# A nanobody against an actinomycete STAS domain

The surface this nanobody covers is made of two helical stretches and an adjoining loop on a STAS domain-containing protein from Actinomycetes. Every effect on binding described here is inferred by computation, as is every structure, and none has been observed in an experiment.

Target: MAQSWQQSRTAQFTARWGPTGTLITVDGELDAANADQLAAYVQQSVNRSRRVILDLRGLKFIGTAGFSTLHRINVVCSAAQVSWAMAPSPAVSRLLRVCDPDGTLPVTTPKAEPLLEPLRVDEGENPRPLLQLVPQPR

Starting nanobody: QVQLQESGGGLVQPGGSLRLSCAASGSDISKNLMGWYRQVPGKERELVATINYRGDSLFADSARGRFTISRGNAKNTVYLQMNNLKPEDTAVYYCWSMDLTGTGGKTWGQGTQVTVSS

Co-folded model of the target and the binder:
């Protein structure tokens, strides 16, 4: 089965934390220029949270650099014994069908995951283009 | 560690075809995620096509309908068939391989030049 995709532009990253874990939201595009930033941010979170959720529902493009980062996140979380999952966009889902055909990477939905809020019609009034460190949860 | 050697590049007229080969050594690639990138000088590499171990493939919009990707696992090789070539397909084409075990190690080939010109 063949599928197509296209790359351009930057992503916007945000992070929030709470008693049940860390939520990292990525909007825009995940490519070679920013994929390592996402991996590093997750790496910092694994010592502070027992669960890490990546909300990728706003991600319009992801290339193999992005997939490689998702794979690395799986390794990092497994090594730290931290539970993680992602909520994919259509672009992420298409990539995963080819790049992760055995479904080894964990996927979740808003219905199944308390940290995820329903996707809003006007997602993010002013999307922020930065990551910030999330303080250690209490 | 896997090593990748591309071949099959060259000069071709618009509308022509080329078949690129990526021969792997040092490790079996039959279970790896494989693909092709291309790069025009001064620009970032762009993904052209990828193929998984089941033979499913994904193409960039610019390549869809003109290119096909396939595996020759008995020869530890991946192929990119490029048809109806256009001047904008001129680039260095790189094979890549990702081992999905461990940390997901990626390997790049050294590249093969494709030039589409009259």
């Amino acid at each position: 089965m063949a599928q197509s995709w296209q790359q351009s532009r930057t992503a916007q990253f945000t992070a929030r934390w709470g008693p049940t874990g860390t939520l990292i939201t990525v909007d825009g595009e995940l490519d070679a220029a920013n994929a390592d930033q996402l991996a590093a941010y997750v790496q910092q979170s694994v010592n502070r949270s027992r669960r890490v959720i990546l909300d990728l529902r706003g991600l319009k493009f992801i290339g193999t650099a992005g997939f490689s980062t998702l794979h690395r996140i799986n390794v990092v979380c497994s090594a730290a014994q931290v539970s993680w999952a992602m909520a994919p966009s259509p672009a992420v889902s298409r990539l995963l069908r080819v790049c992760d055909p055995d479904g080894t990477l964990p996927v979740t939905t808003p219905k199944a995951e308390p940290l995820l809020e329903p996707l809003r019609v006007d997602e993010g009034e002013n999307p922020r283009p930065l990551l910030q460190l999330v303080p250690q949860p209490r | 560690q896997v090593q990748l050697q591309e071949s099959g590049g060259g000069l071709v007229q618009p509308g022509g075809s080329l078949r690129l080969s990526c021969a792997a050594s040092g490790s079996d690639i039959s279970k790896n995620l494989m693909g092709w990138y291309r790069q025009v000088p001064g620009k970032e590499r762009e993904l052209v096509a990828t193929i998984n171990y089941r033979g499913d493939s994904l193409f960039a919009d610019s390549a869809r309908g003109r290119f096909t990707i396939s595996r020759g696992n008995a020869k530890n090789t991946v192929y990119l068939q490029m048809n109806n070539l256009k001047p904008e397909d001129t680039a260095v084409y790189y094979c890549w391989s990702m081992d999905l075990t461990g940390t997901g190690g990626k390997t790049w080939g050294q590249g093969t030049q494709v030039t589409v010109s009259s």

Numbering runs sequentially along each chain, without an antibody scheme. One target helix presents T64, F67, S68 and H71, met by the binder's CDR3 and framework. The other presents L95, V98 and C99 and leads into a loop bearing P101 and D102, a region met mainly by CDR2. Each step mutates the reference, the best design so far, and is compared with it.

## The target loop and the H71 helix

Step 1 combines Y53F, R54T and L100Y, and predicted binding is greatly reduced. In the reference, binder Y53 and R54 rest against target P101 and engage D102 through a hydrogen bond and a salt bridge, while binder L100 lies against target F67. The variant loses the hydroxyl and the charge and enlarges the leucine. It has no reliable placement, and the three effects cannot be separated.

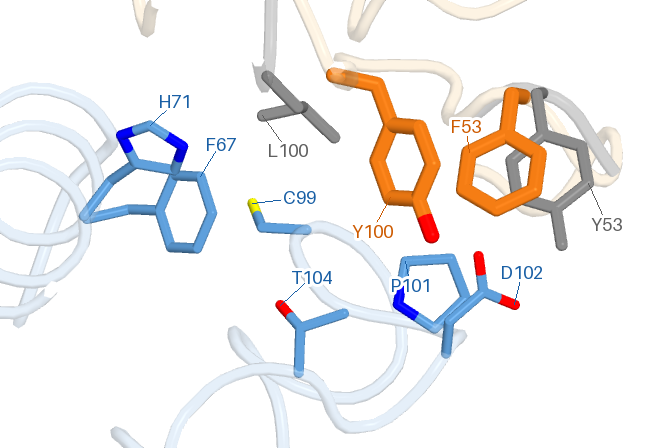
L100Y and Y53F overlaid on the reference pose near target F67, H71, P101 and D102, with old side chains gray, new ones orange and target residues blue. These views use one predicted model apiece and draw its polar contacts as dashes; the text follows the consensus of the predictions, so the two can differ.

In step 2, K106E alone sharply reduces predicted binding. The binder's lysine lies against target S68, and with glutamate the complex becomes uncertain. A shorter, negative side chain may fit poorly here, though no salt bridge is lost.

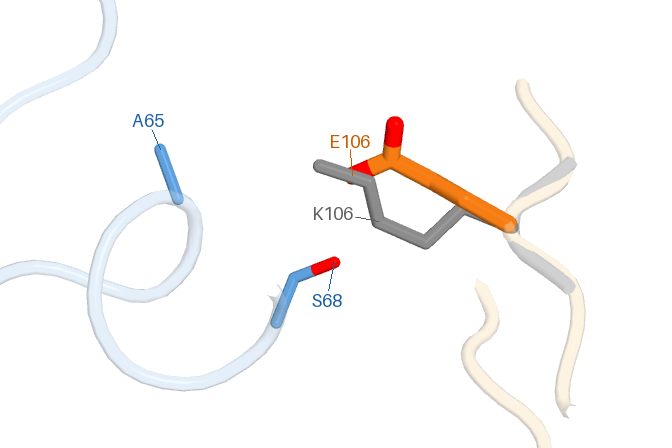
K106E overlaid on the reference pose beside target A65 and S68.

Step 3 brings Y53F, F59W and G102V, with a large reduction in predicted binding. Binder F59 has no lasting contact, and binder G102 only grazes target H71 and V75. Valine could restrict CDR3, and phenylalanine cannot hydrogen-bond to target D102, but no dependable structure emerges to test either idea.

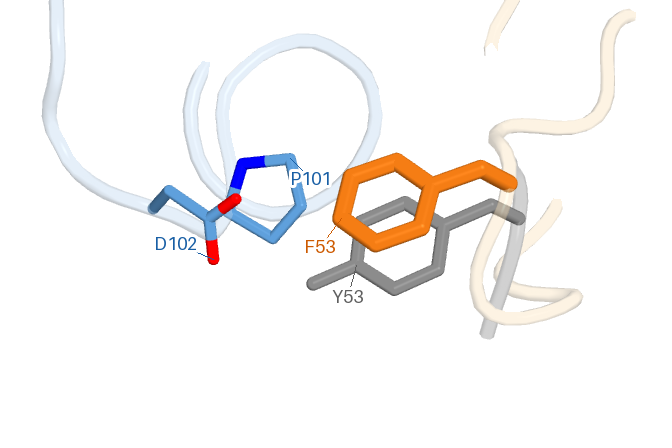
Y53F beside target P101 and D102.

With S57I, T103W and G104Q in step 4, predicted binding is reduced. Binder position 57 still just brushes target V98. The tryptophan turns a light touch into packing against target H71, N74 and V75, but the glutamine loses glycine's slight contact with H71. The backbone hydrogen bond from binder L100 to H71 also disappears, so the added packing may come at the cost of loop geometry.

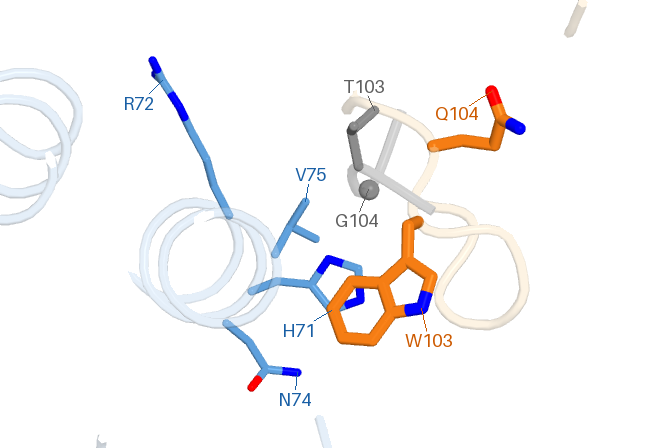
T103W and G104Q with target H71, R72, N74 and V75.

Step 5 tries Y53F, S57T and F59L, and predicted binding is again much reduced. Of the original binder residues, only Y53 has substantial target contacts, and the variant finds no convincing position. Y53F is common to three steep losses, but it is never tested alone.

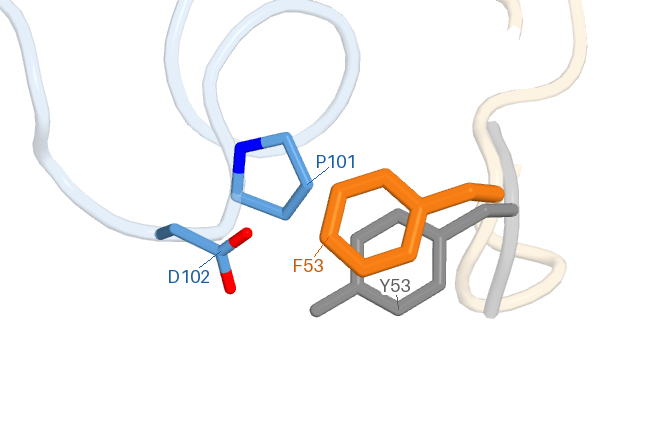
Y53F overlaid on the reference pose at target P101 and D102.

S57M, M98T and L100H, in step 6, reduce predicted binding heavily. Binder M98 normally spans target F67, S68 and H71, with binder L100 also against F67. Threonine is shorter and histidine more polar, so poorer nonpolar cover of that ring may explain why the docking becomes unclear.

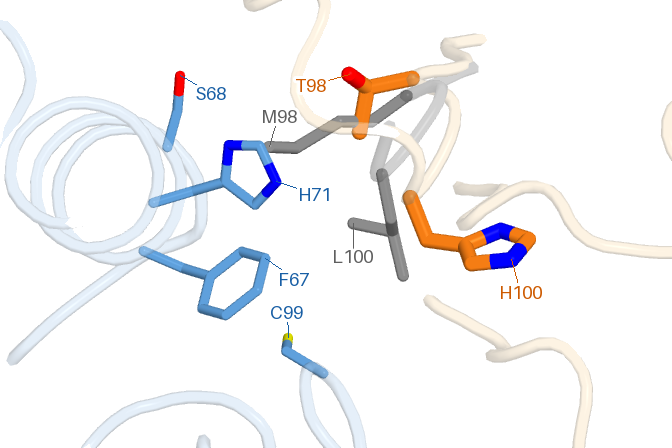
L100H and M98T overlaid on the reference pose around target F67, S68 and H71.

Step 7 makes Y53K, F59Y and T103G, and predicted binding falls far below the reference. Lysine might in principle pair with target D102, as Y53's hydroxyl does, but no trustworthy complex appears. Replacing binder T103, which lightly touches the target helix, with glycine may also loosen CDR3.

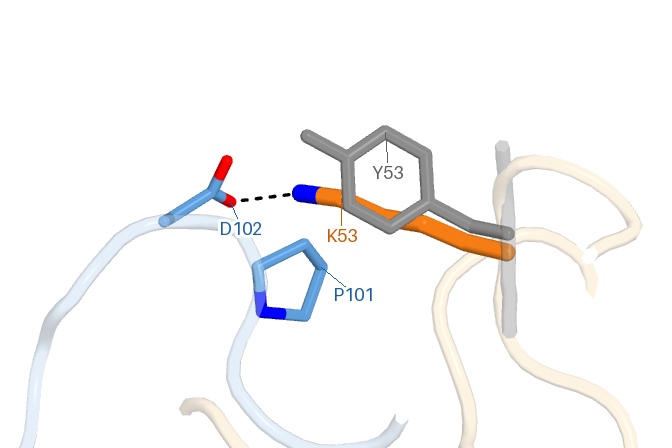
Y53K near target P101 and D102.

## CDR3 along the helix

For L100P, the only mutation in step 8, predicted binding is strongly reduced. Binder L100 covers target F67 with its side chain and hydrogen-bonds to H71 through its backbone. Proline has less reach, lacks an amide hydrogen and constrains the chain, so it could disturb both contacts. The resulting arrangement is unresolved.

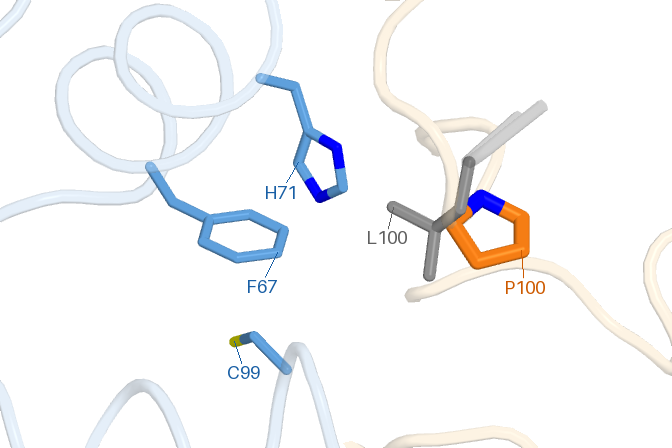
L100P beside target F67, H71 and C99.

Step 9 changes only G104L and gives a large reduction in predicted binding, with no settled pose. Binder G104 scarcely reaches target H71, so lost contact explains little. The loop may need glycine's backbone freedom or small size, which would also fit the glutamine in step 4.

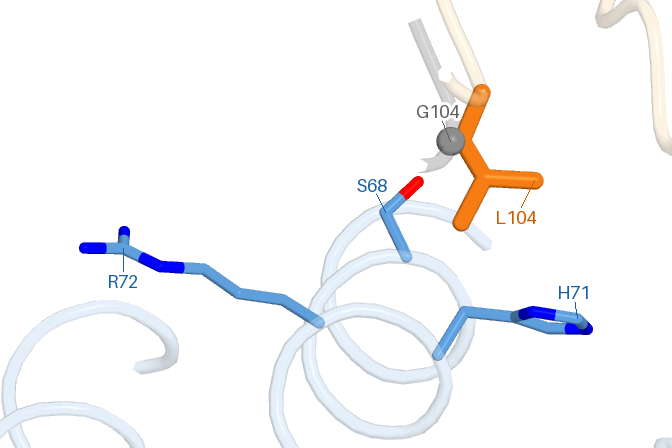
G104L near target S68, H71 and R72.

## CDR2 and the nonpolar patch around target V98

Step 10 introduces Y53S, and predicted binding is improved. The binder's tyrosine touches target P101 and hydrogen-bonds to D102, whereas serine makes no lasting contact. Those interactions are evidently dispensable, so their loss is a weak explanation for the earlier declines. A small residue may let CDR2 settle more comfortably, although the contacts at this position do not explain the gain. Y53S is carried forward in the new reference.

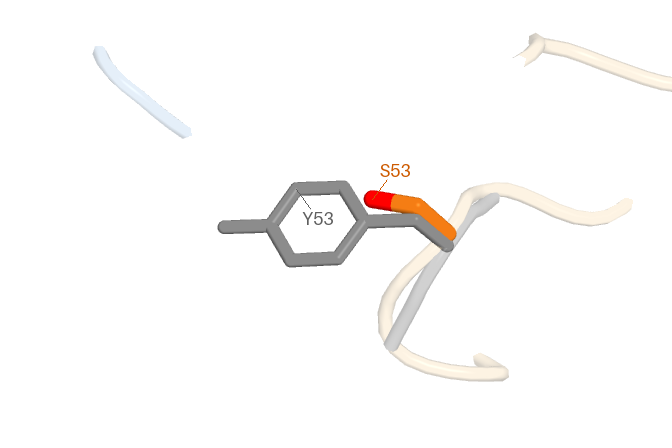
Y53S with the old binder overlaid on the new pose, and no target residue near enough to draw.

In step 11, L33H, T50Q and M98S leave predicted binding greatly reduced. The original binder residues fit against the target: L33 at F67 and C99, T50 at T64, and M98 along the H71 helix. All three become more polar, plausibly spoiling that close fit, and the binder's position can no longer be trusted.

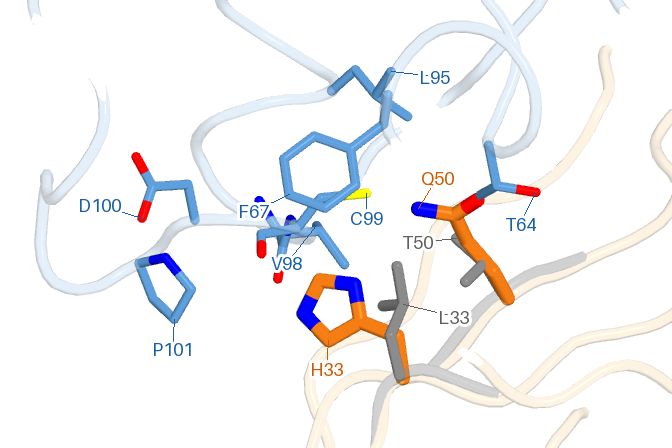
L33H and T50Q overlaid on the reference pose near target T64, F67, V98 and C99.

Step 12 groups R54N, L58I and L100K, and the reduction in predicted binding is large. In this reference, binder L58 contacts target L95 and V98, plus Q132 and L133 in the target's C-terminal stretch. The mutations alter that leucine's branching, remove the charge that pairs with target D102 and put a charge beside target F67. Any could contribute to the ill-defined complex.

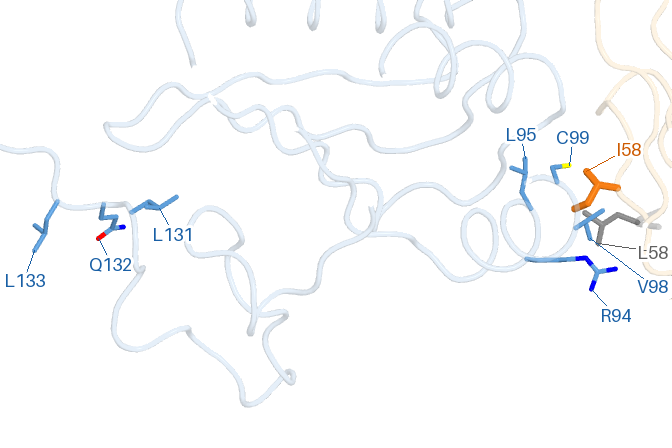
L58I among target L95, V98, Q132 and L133.

## The edges of the site, near target S68 and V98

K106M stands alone in step 13, and predicted binding is steeply reduced. Methionine resembles the nonpolar stem of the binder's lysine, which lies against target S68, yet no reliable complex forms in the model. That single contact does not explain so large a loss.

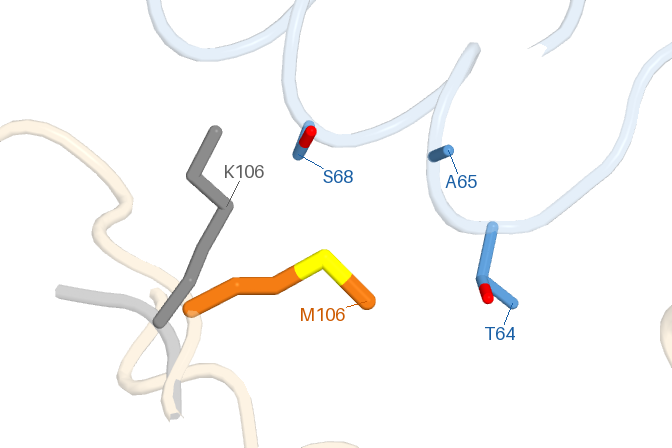
K106M overlaid on the reference pose by target T64, A65 and S68.

Step 14 applies G55L, L58N and G104I, with predicted binding far weaker. In the reference, binder G55 makes a backbone hydrogen bond to target Q136. The variant replaces two loop glycines with bulky residues and offers polar asparagine to target L95 and V98. Each is a plausible reason for its uncertain placement.

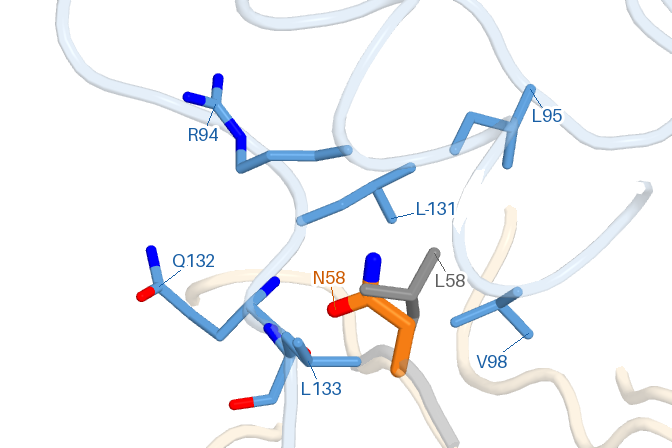
L58N overlaid on the reference pose near target L95, V98, Q132 and L133.

Step 15 joins S57T, G105E and K106M, and predicted binding is greatly improved. The pose shifts. Binder position 57 gives up hydrogen bonds to the backbone of target V134 and now grazes V98, while E105 lightly meets target S68, where glycine had no steady contact. Binder M106 lies across target T64, A65 and S68, a broader footprint than lysine's.

Elsewhere, binder G104 gains a backbone hydrogen bond to target S68, binder L100 adds packing against target H71, and binder M98 trades H71 for T64. Binder Y37 loses a hydrogen bond to target T64, though it bonds to the backbone there in the new pose. Since K106M alone lowers predicted binding, the benefit appears to depend on one or both of its companions. All three enter the reference.

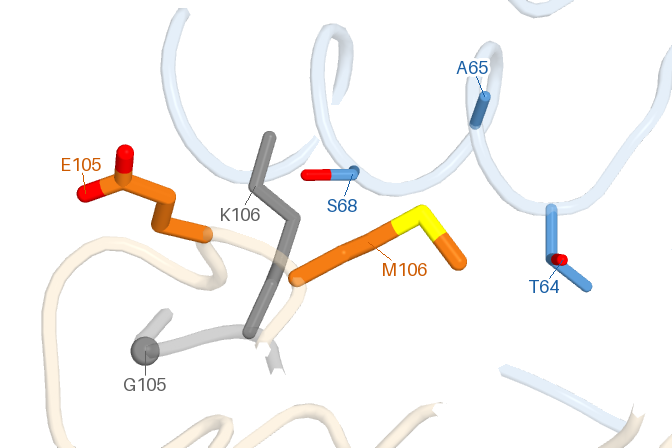
K106M and G105E beside target T64, A65 and S68.

With N52S, L100M and T103S in step 16, predicted binding is markedly reduced. Binder N52 touches target V98 and hydrogen-bonds to its backbone, which serine may be too short to reach. Methionine may fit target F67 and H71 less snugly than leucine, and binder T103 has only glancing contacts to lose. Without a credible pose, the cause stays open.

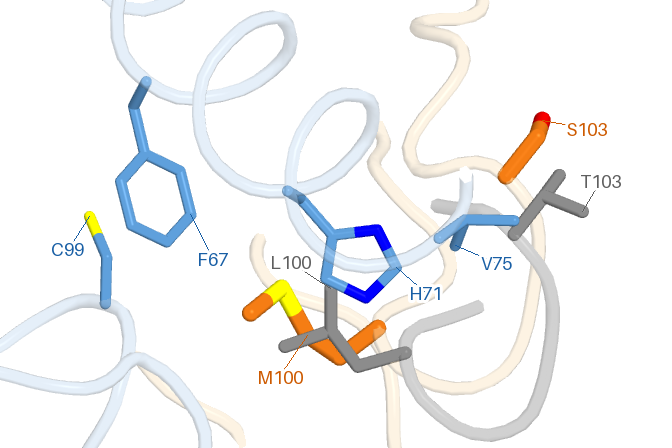
L100M and T103S near target F67, H71 and V75.

## What this surface asks of a binder

The best design comes from step 15 and carries Y53S, S57T, G105E and K106M. Its modelled interface is confident, and its predicted binding is greatly improved over the start.

Final nanobody: QVQLQESGGGLVQPGGSLRLSCAASGSDISKNLMGWYRQVPGKERELVATINSRGDTLFADSARGRFTISRGNAKNTVYLQMNNLKPEDTAVYYCWSMDLTGTGEMTWGQGTQVTVSS

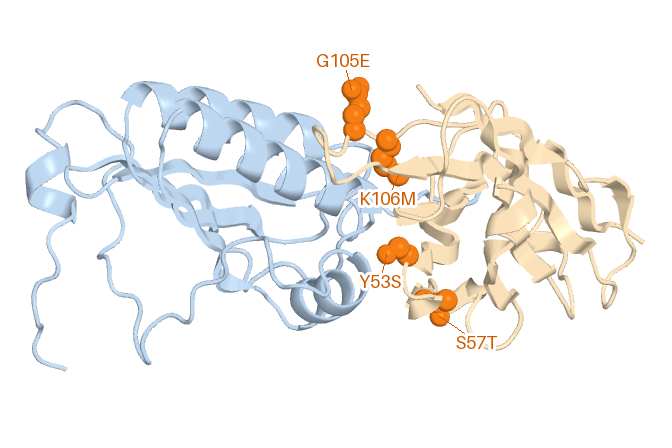
The final complex, with the target pale blue, the binder pale orange and side chains that differ from the start as orange spheres.

The predictions favor nonpolar cover of both target helices: binder L33, M98 and L100 around target F67, binder L58 on target L95 and V98, and binder L47, T50 and W96 around target T64. Binder R54 rests on target P101, and binder E44 reaches target A33. Hydrogen bonds tie binder Y37 and N52 to the target backbone, and the backbones of binder L100 and G104 to target H71 and S68. Most of these roles rest on modelled contacts and combined mutations.

They also favor a small serine at binder position 53, glycine at 104, and methionine at 106 when accompanied by T57 and E105. They argue against proline at 100, bulk at 104 and changing K106 alone to glutamate or methionine, and, less directly, against more polar replacements for the binder's L33, L58, M98 and L100.